Designing a minibinder against a GNAT family N-acetyltransferase

The target is a GNAT family N-acetyltransferase from Pseudomonadota, or possibly one domain of it, and the binder is a helical miniprotein of 69 residues. Nothing here has been made or assayed, so every structure and every effect on binding is a computed prediction.

Target sequence: MTILRTERLILRPVRTEDMPSFIAFYADPQVMSVRKYGVLDRETAQAHVQVMLDHWENHGYGMWVVTDISDGSFAGECGIRWQEDSPGDPDGPDIELSYGLSPLFRQRGLATEAARAVIDHARVGLKLGRIAAVARADNSISHRILEKLGMTLIWRSEGREPPLVKYALEFG

Starting binder: MSREDRRERRRRRAGKSLFPFLRLLFERLMRNKNDKNYKYDVRELKRRLRRHAEKYGSPEAEKLIEALD

Predicted starting complex, target first:
Amino acid sequence: MTILRTERLILRPVRTEDMPSFIAFYADPQVMSVRKYGVLDRETAQAHVQVMLDHWENHGYGMWVVTDISDGSFAGECGIRWQEDSPGDPDGPDIELSYGLSPLFRQRGLATEAARAVIDHARVGLKLGRIAAVARADNSISHRILEKLGMTLIWRSEGREPPLVKYALEFG
Amino acid sequence: MSREDRRERRRRRAGKSLFPFLRLLFERLMRNKNDKNYKYDVRELKRRLRRHAEKYGSPEAEKLIEALD
Repeated sequence: MTILRTERLILRPVRTEDMPSFIAFYADPQVMSVRKYGVLDRETAQAHVQVMLDHWENHGYGMWVVTDISDGSFAGECGIRWQEDSPGDPDGPDIELSYGLSPLFRQRGLATEAARAVIDHARVGLKLGRIAAVARADNSISHRILEKLGMTLIWRSEGREPPLVKYALEFG
Repeated sequence: MSREDRRERRRRRAGKSLFPFLRLLFERLMRNKNDKNYKYDVRELKRRLRRHAEKYGSPEAEKLIEALD
């Protein structure tokens, strides 16, 4: 399984030993308030992490743990996942980028730095044809990051408040 | 073990871990029926459950789909 290195980060595949870090991460309202499901209780967080672990085994890619290169401290997550029913017109399978950092690691360009490494791996290492990302329409910070990554808006939900939006990046 | 057998084992394993998460999402949704996004979230979860049932063969997912109708 692939480890990714950037100027300031090491991205490594999620491991079972990371469960306590992810339980705490998904319980933090500062992390989860902008996410679709909000804060997760312990049982839901454990189930979600198990899906992440199995995704790596099944696909050879998934969610990376983002760590500070200087001391190995847990900074958050960044990765790509196969989503059988990704929203769209029509809904259907897509590979979705997802990321989030703990508060101490925000507003330093680190989410963009991690996501660029994942995207480069998706394009060059995995030879994927495209990736997508889904975000709430009111998550302006995420939209700015996705645009910096070269992704373009391709879909917006109806009948939801706030709407969901979908970005995509075609690799050619 | 053949390549096909290994692929099928991975598929079954993926289905095993995904359903518990989907069930927990179902339970949260049912506790929040007055949420402004309830209709949208029901439709989305039904699609996820339906695709899960089609891909992995899941009587339990079918029961949750019926409960959302």

The site includes a target helix running from E43 to H59, the nearby loop carrying K36 and Y37, an acidic patch of E84, D85 and D91, and the stretch from S157 to L164. The binder lays its first helix along the target helix, while its second helix and the loop before it face the acidic patch and the S157 stretch. Each step makes one swap in the working design, the best so far, and is judged against it.

The run opens with R43E, in the binder's second helix, and the modelled interaction is essentially unchanged. The arginine only grazes the target's E158, and the glutamate finds no lasting partner. Reversing a charge probably costs little when the side chain is so loosely engaged. The working design keeps R43.

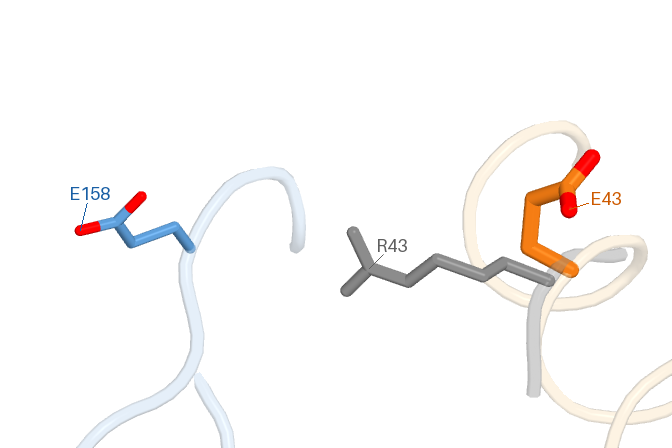
R43E near the target's E158, with the old side chain in gray, the new one in orange and target residues in blue. Only one of the repeated predictions is pictured each time, with dashes for its possible hydrogen bonds; the text goes by what most predictions agree on, which may be fewer bonds.

Next comes P59K, in the third helix, which ranks about level with the working design. Neither proline nor lysine makes a persistent contact with the target, so there is little at the interface for this swap to alter. It is not kept.

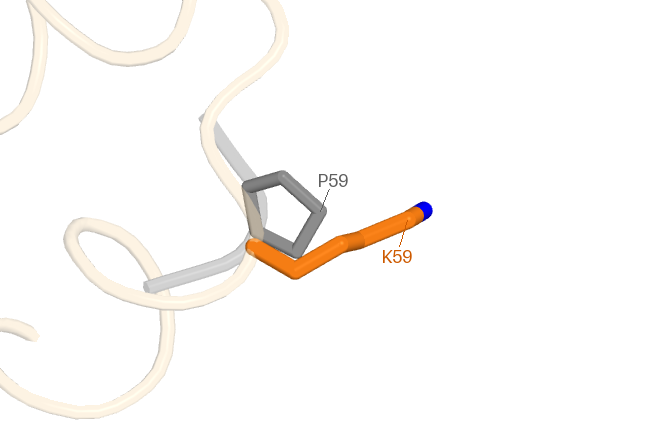
P59K, with no target residue close enough to be drawn.

S17K, in the first helix, is predicted to be severely damaging. The serine sits against the target's Q50 and V51 and hydrogen bonds to D54, whereas the lysine retains only Q50. Contacts shift elsewhere too, and the salt bridges from binder R13 to target E57 and binder K55 to target E84 disappear. A lysine might seem a natural partner for D54, but it is probably too long for this close approach of the helices. Serine stays.

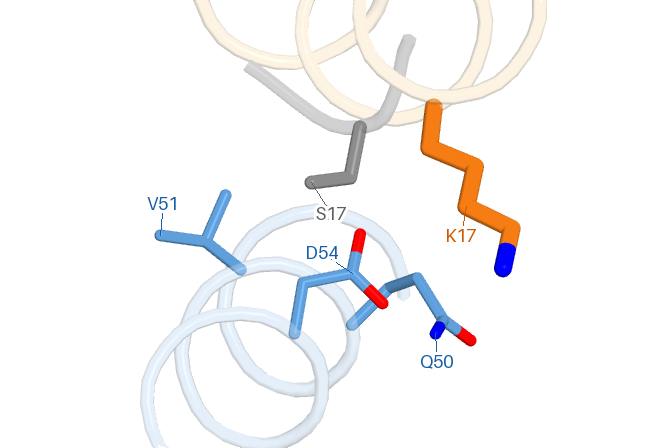
S17K with the target's Q50, V51 and D54.

With A14L, one turn earlier, the modelled interaction gets stronger. Alanine hardly reaches the target's N58, while leucine lies against D54, H55 and N58. Around it, binder R10 gains a hydrogen bond to the target's E57 backbone, the backbone of binder R11 gains one to N58, and binder L18 meets V51. The leucine seems to fill a gap and seat this end of the helix, showing that even polar residues offer surface for a hydrophobic side chain. A14L joins the working design.

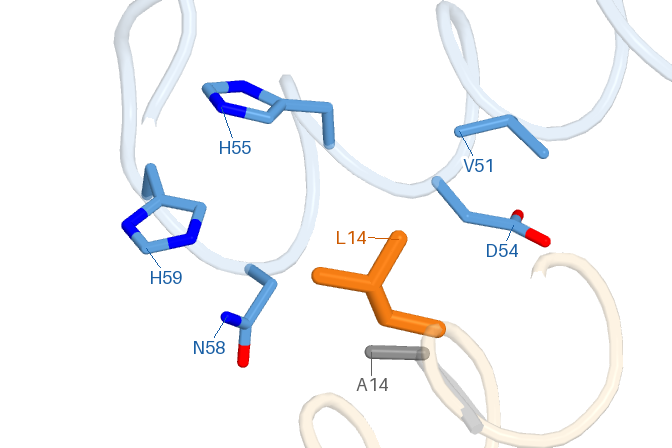
A14L with the target's V51, D54, H55, N58 and H59.

Y40L, in the second helix, ranks far worse. The tyrosine spreads across the target's S157, R160 and L164, but leucine reaches only G159 and R160. The new hydrogen bonds from binder R10 and R11 also go, and fresh salt bridges from R10 and R13 do not compensate. A broad ring appears to cover this surface in a way that a shorter, branched side chain cannot, and Y40 remains.

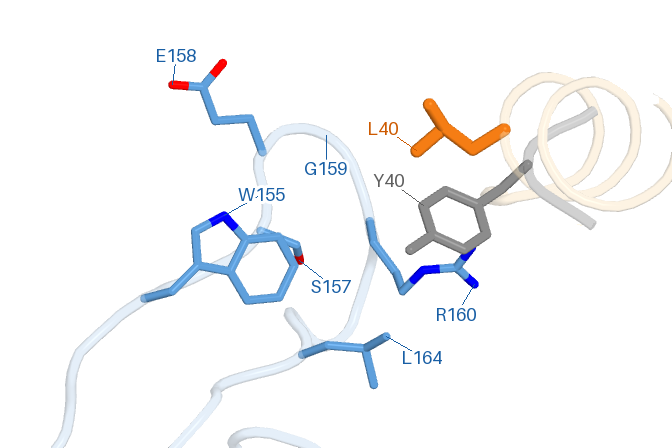
Y40L with the target's S157, G159, R160 and L164.

At the same position, Y40N makes the modelled interaction much weaker. Asparagine hydrogen bonds to the target's G159 backbone but gives up all the tyrosine's packing, and the R10 and R11 hydrogen bonds vanish again, although binder D41 pairs with target R160. Since both a nonpolar and a polar replacement fare badly, the likely requirement is the size and shape of tyrosine, which stays.

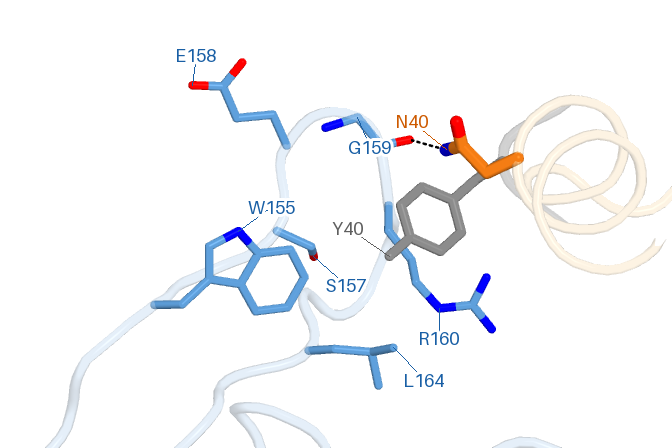
Y40N with the target's S157, G159, R160 and L164.

Back in the first helix, L18F is predicted to do heavy damage. Both side chains touch the target's V51, so the ring gains no new partner. Meanwhile binder L14 loses H55, R13 loses its packing with D54, and R11 loses its bond to N58. The extra bulk may be nudging the helix out of place. The swap is dropped.

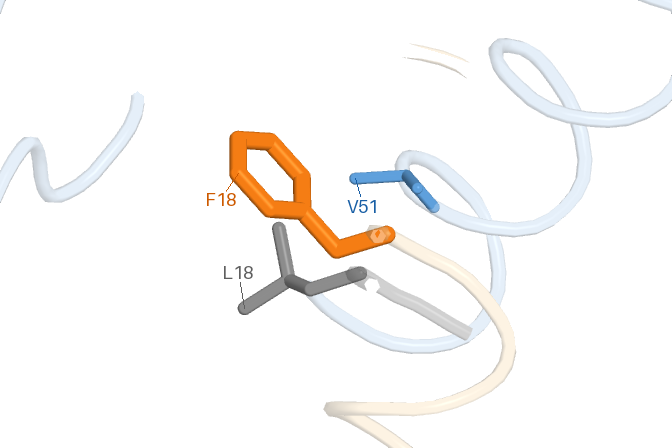
L18F with the target's V51.

The following step, L14Y, ranks far below the working design. Tyrosine touches the same target residues as leucine, D54, H55 and N58, so its own contacts do not explain the drop. The binder does lose the R10 and R11 hydrogen bonds and the contact between its S17 and target Q50, which may reflect a small shift of the helix. Leucine is retained.

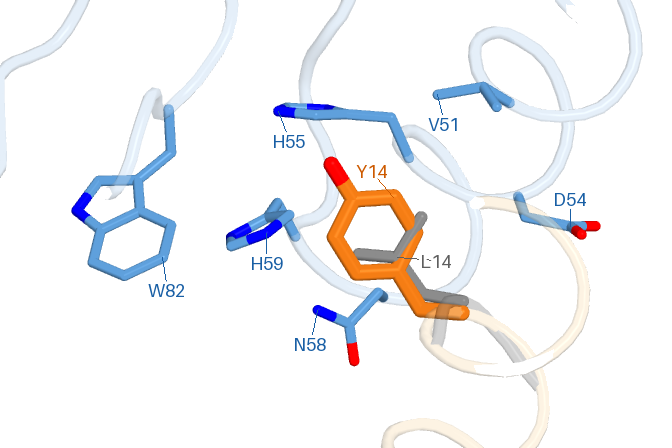
L14Y with the target's D54, H55, N58 and H59.

With S17I, the modelled interaction weakens sharply. Like the lysine before it, isoleucine holds on to the target's Q50 but loses V51 and the hydrogen bond to D54, and the binder's R10 and R11 bonds go as well. Two chemically different, larger residues give the same result, suggesting that this spot needs something small that can hydrogen bond. S17 is kept.

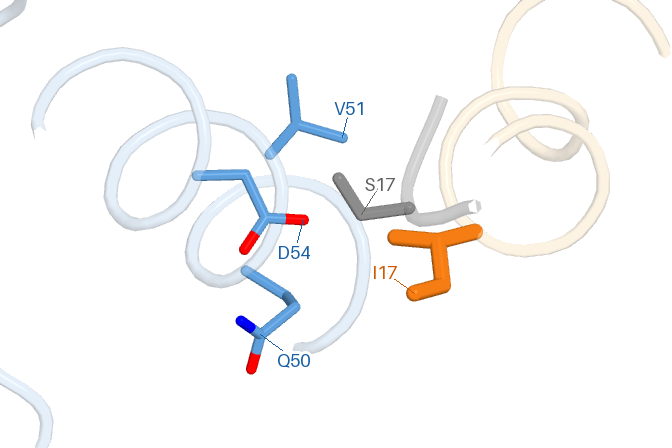
S17I with the target's Q50, V51 and D54.

N37Y, in the loop between the binder's first two helices, ranks much worse. Asparagine rests against the target's R160 and hydrogen bonds to the E161 backbone. Tyrosine trades these for packing with E161 and P162, while binder K36 loses E161 and binder Y40 loses S157. The compact amide probably pins the two loops together and helps position its neighbours, so it stays in the working design.

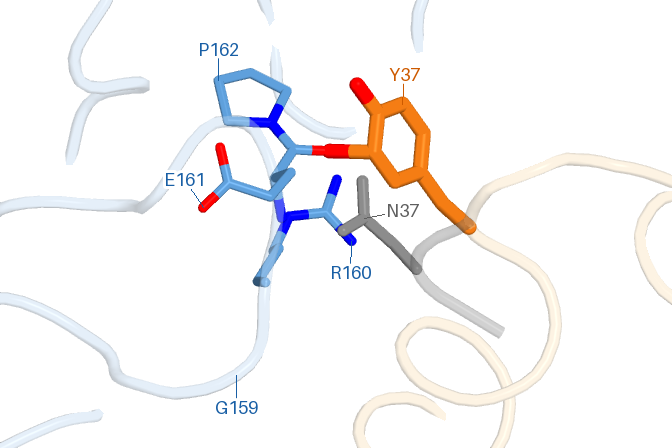
N37Y with the target's R160, E161 and P162.

R13H, in the first helix, is predicted to be damaging, though less so than the preceding swap. Arginine lies along the target's D54 and forms a salt bridge with E57. Histidine hydrogen bonds to both, but it is shorter and mostly uncharged, and the R10 and R11 bonds are lost once more. The longer side chain may let the helix sit more comfortably over this acidic surface. R13 remains.

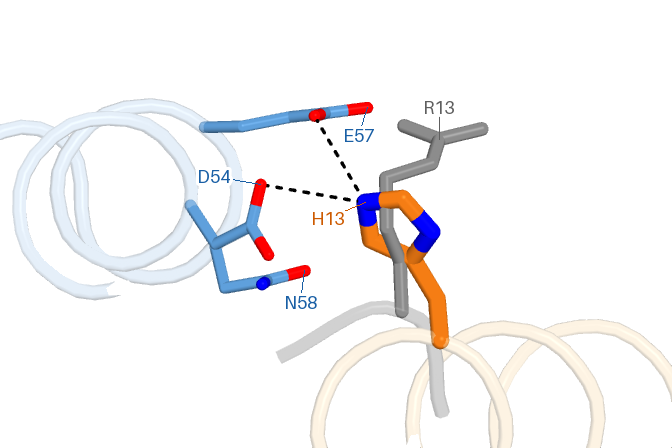
R13H with the target's D54, E57 and N58.

Then comes P20E, midway along the first helix, and the modelled interaction gets much stronger. The direct contacts do not account for this: proline has no regular partner, and glutamate lands near the target's E43, a charge of the same sign. Elsewhere, binder R23 gains a salt bridge to E43 while R13 loses its bridge to E57. Proline lacks the backbone NH that a helix needs for hydrogen bonding, so its removal plausibly steadies the helix that carries so much of the interface. P20E is carried forward alongside A14L.

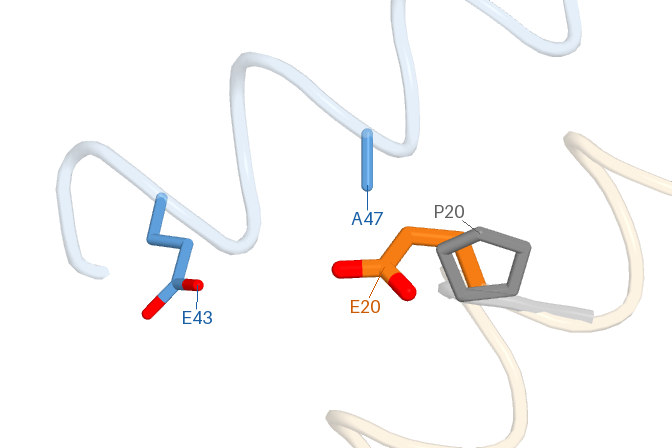
P20E with the target's E43 and A47.

R47H, in the second helix, is predicted to be tolerated, with no clear gain. Histidine still touches the target's D91 but lacks the arginine's salt bridge to it. That ion pair evidently contributes little, as is common where water can compete for the charges. The working design is left as it is.

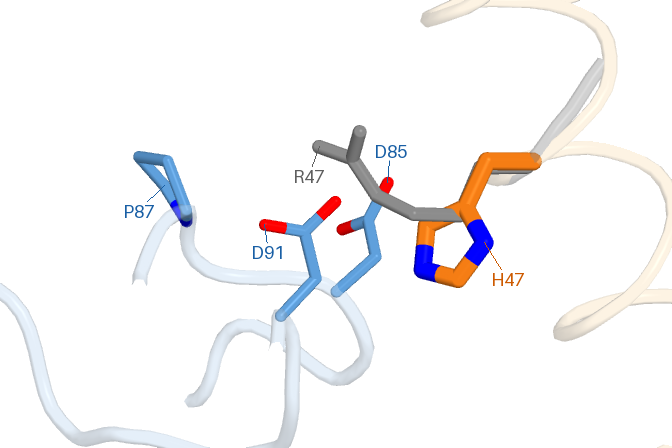
R47H with the target's D85, P87 and D91.

One turn further on, R51L leaves the ranking about where it was. Leucine preserves the arginine's packing with the target's E84 and D85 and gives up a hydrogen bond to the D91 backbone. Even beside this acidic patch, a positive charge seems dispensable here as long as the surface is covered. The swap is not adopted.

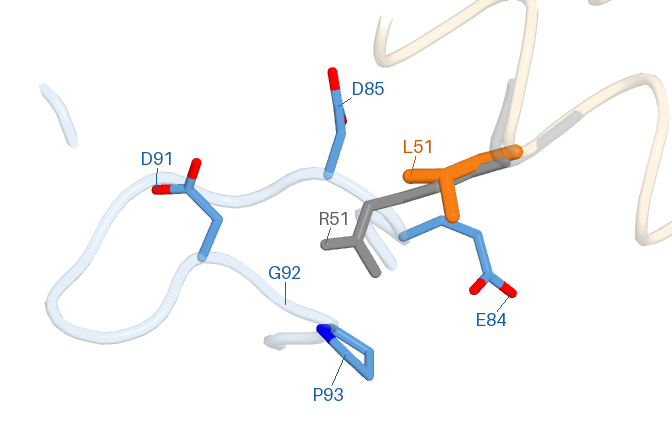
R51L with the target's E84, D85 and D91.

K36R, in the binder's loop, makes no appreciable difference to the modelled interaction. Both long, basic side chains lie against the target's E161, and arginine adds a hydrogen bond to its backbone. An extra bond on a flexible loop may simply be worth little. The binder keeps its lysine.

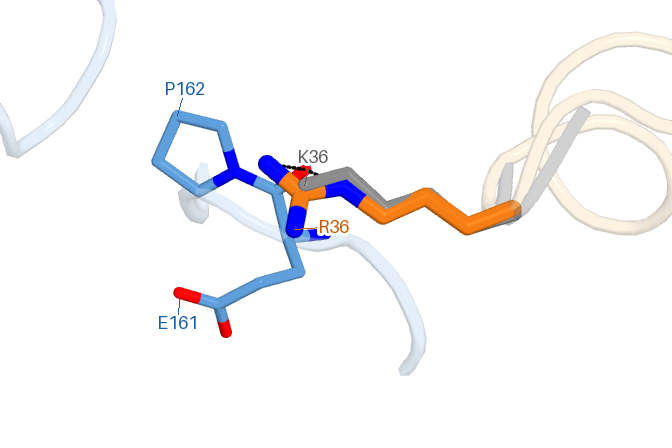
K36R with the target's E161 and P162.

R11E, in the first helix, ranks much the same as the working design. This residue bonds to the target's N58 through its backbone, which glutamate can do equally well. The salt bridge between binder R23 and target E43 disappears without evident cost, which argues against it being the main source of the P20E gain. R11 stays.

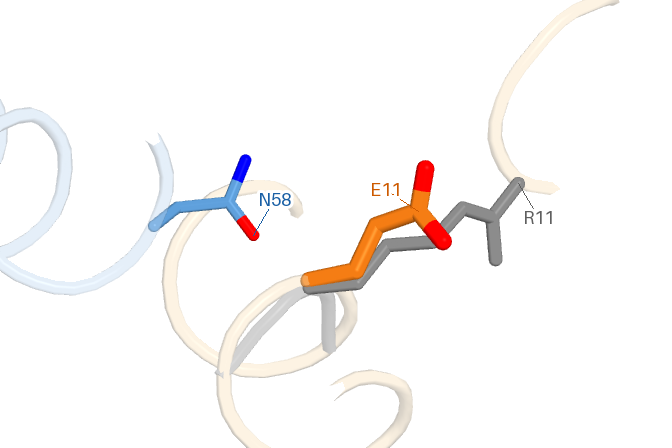
R11E with the target's N58.

The swap R51Y is predicted to be neutral. Tyrosine keeps the arginine's contacts with the target's E84 and D85 and the bond to the D91 backbone, and extends its packing to D91 and G92. Binder R43 also picks up the target's E158 backbone. These additions bring no clear benefit, and with arginine, leucine and tyrosine all comparable, the position looks permissive. Arginine is retained.

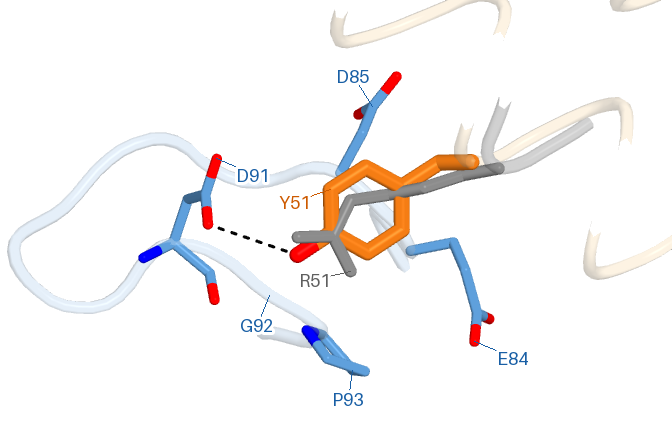
R51Y with the target's E84, D85, D91 and G92.

L14Y is now tried on the design containing E20, and it ranks about level. Tyrosine covers the target's D54, H55 and N58 as leucine does and also reaches H59. Binder R13 gains a salt bridge to D54, L18 loses V51, and this time the R10 and R11 hydrogen bonds survive. The same swap was severely damaging in the predictions with P20 present, so perhaps the proline-free helix accommodates the ring better. Leucine stays.

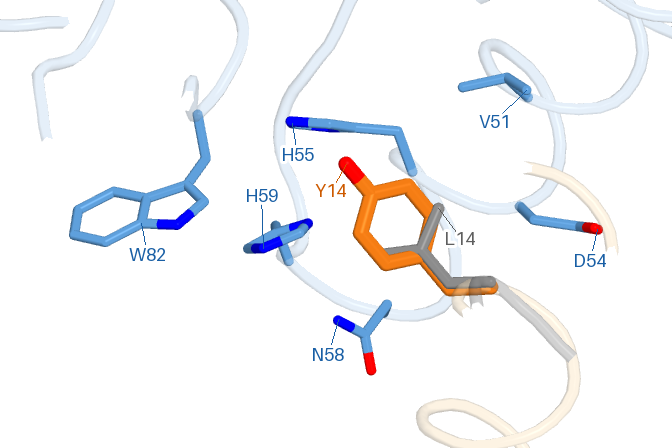
L14Y in the design containing E20, with the target's D54, H55, N58 and H59.

The best design overall carries A14L and P20E. It ranks far better than the start, and its interface is predicted with confidence.

Final binder: MSREDRRERRRRRLGKSLFEFLRLLFERLMRNKNDKNYKYDVRELKRRLRRHAEKYGSPEAEKLIEALD

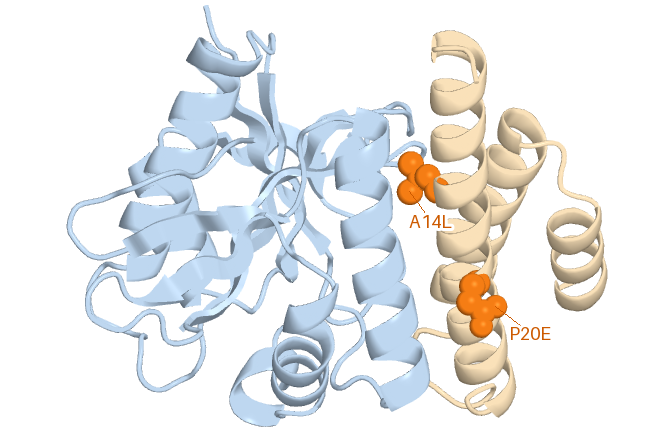
The whole final complex, with the target in pale blue, the binder in pale orange and the side chains that differ from the start as orange spheres.

The predictions favor a first helix that fits closely along the target helix, with glutamate rather than proline at binder position 20. They favor leucine at 14 against the target's D54, H55 and N58, a small hydrogen-bonding serine at 17 facing D54, leucine at 18 over V51, and arginine over histidine at 13. Binder F21, L24, L25 and R28 extend this face toward the target's E43 and Y37, though none was varied. On the other side, the binder's N37 amide holds the target's E161 backbone and its Y40 ring covers the S157 to L164 stretch.

The changes to avoid, according to the predictions, are extra bulk at binder positions 17, 18 and 37 and smaller side chains at 40, while tyrosine at 14 depends on its context and offers no gain over leucine. Positions 11, 36, 43, 47, 51 and 59 accept the swaps tried without improving. In these models, the target rewards a close fit and probably a regular helix more than it rewards added contacts or charges at the edges of the site.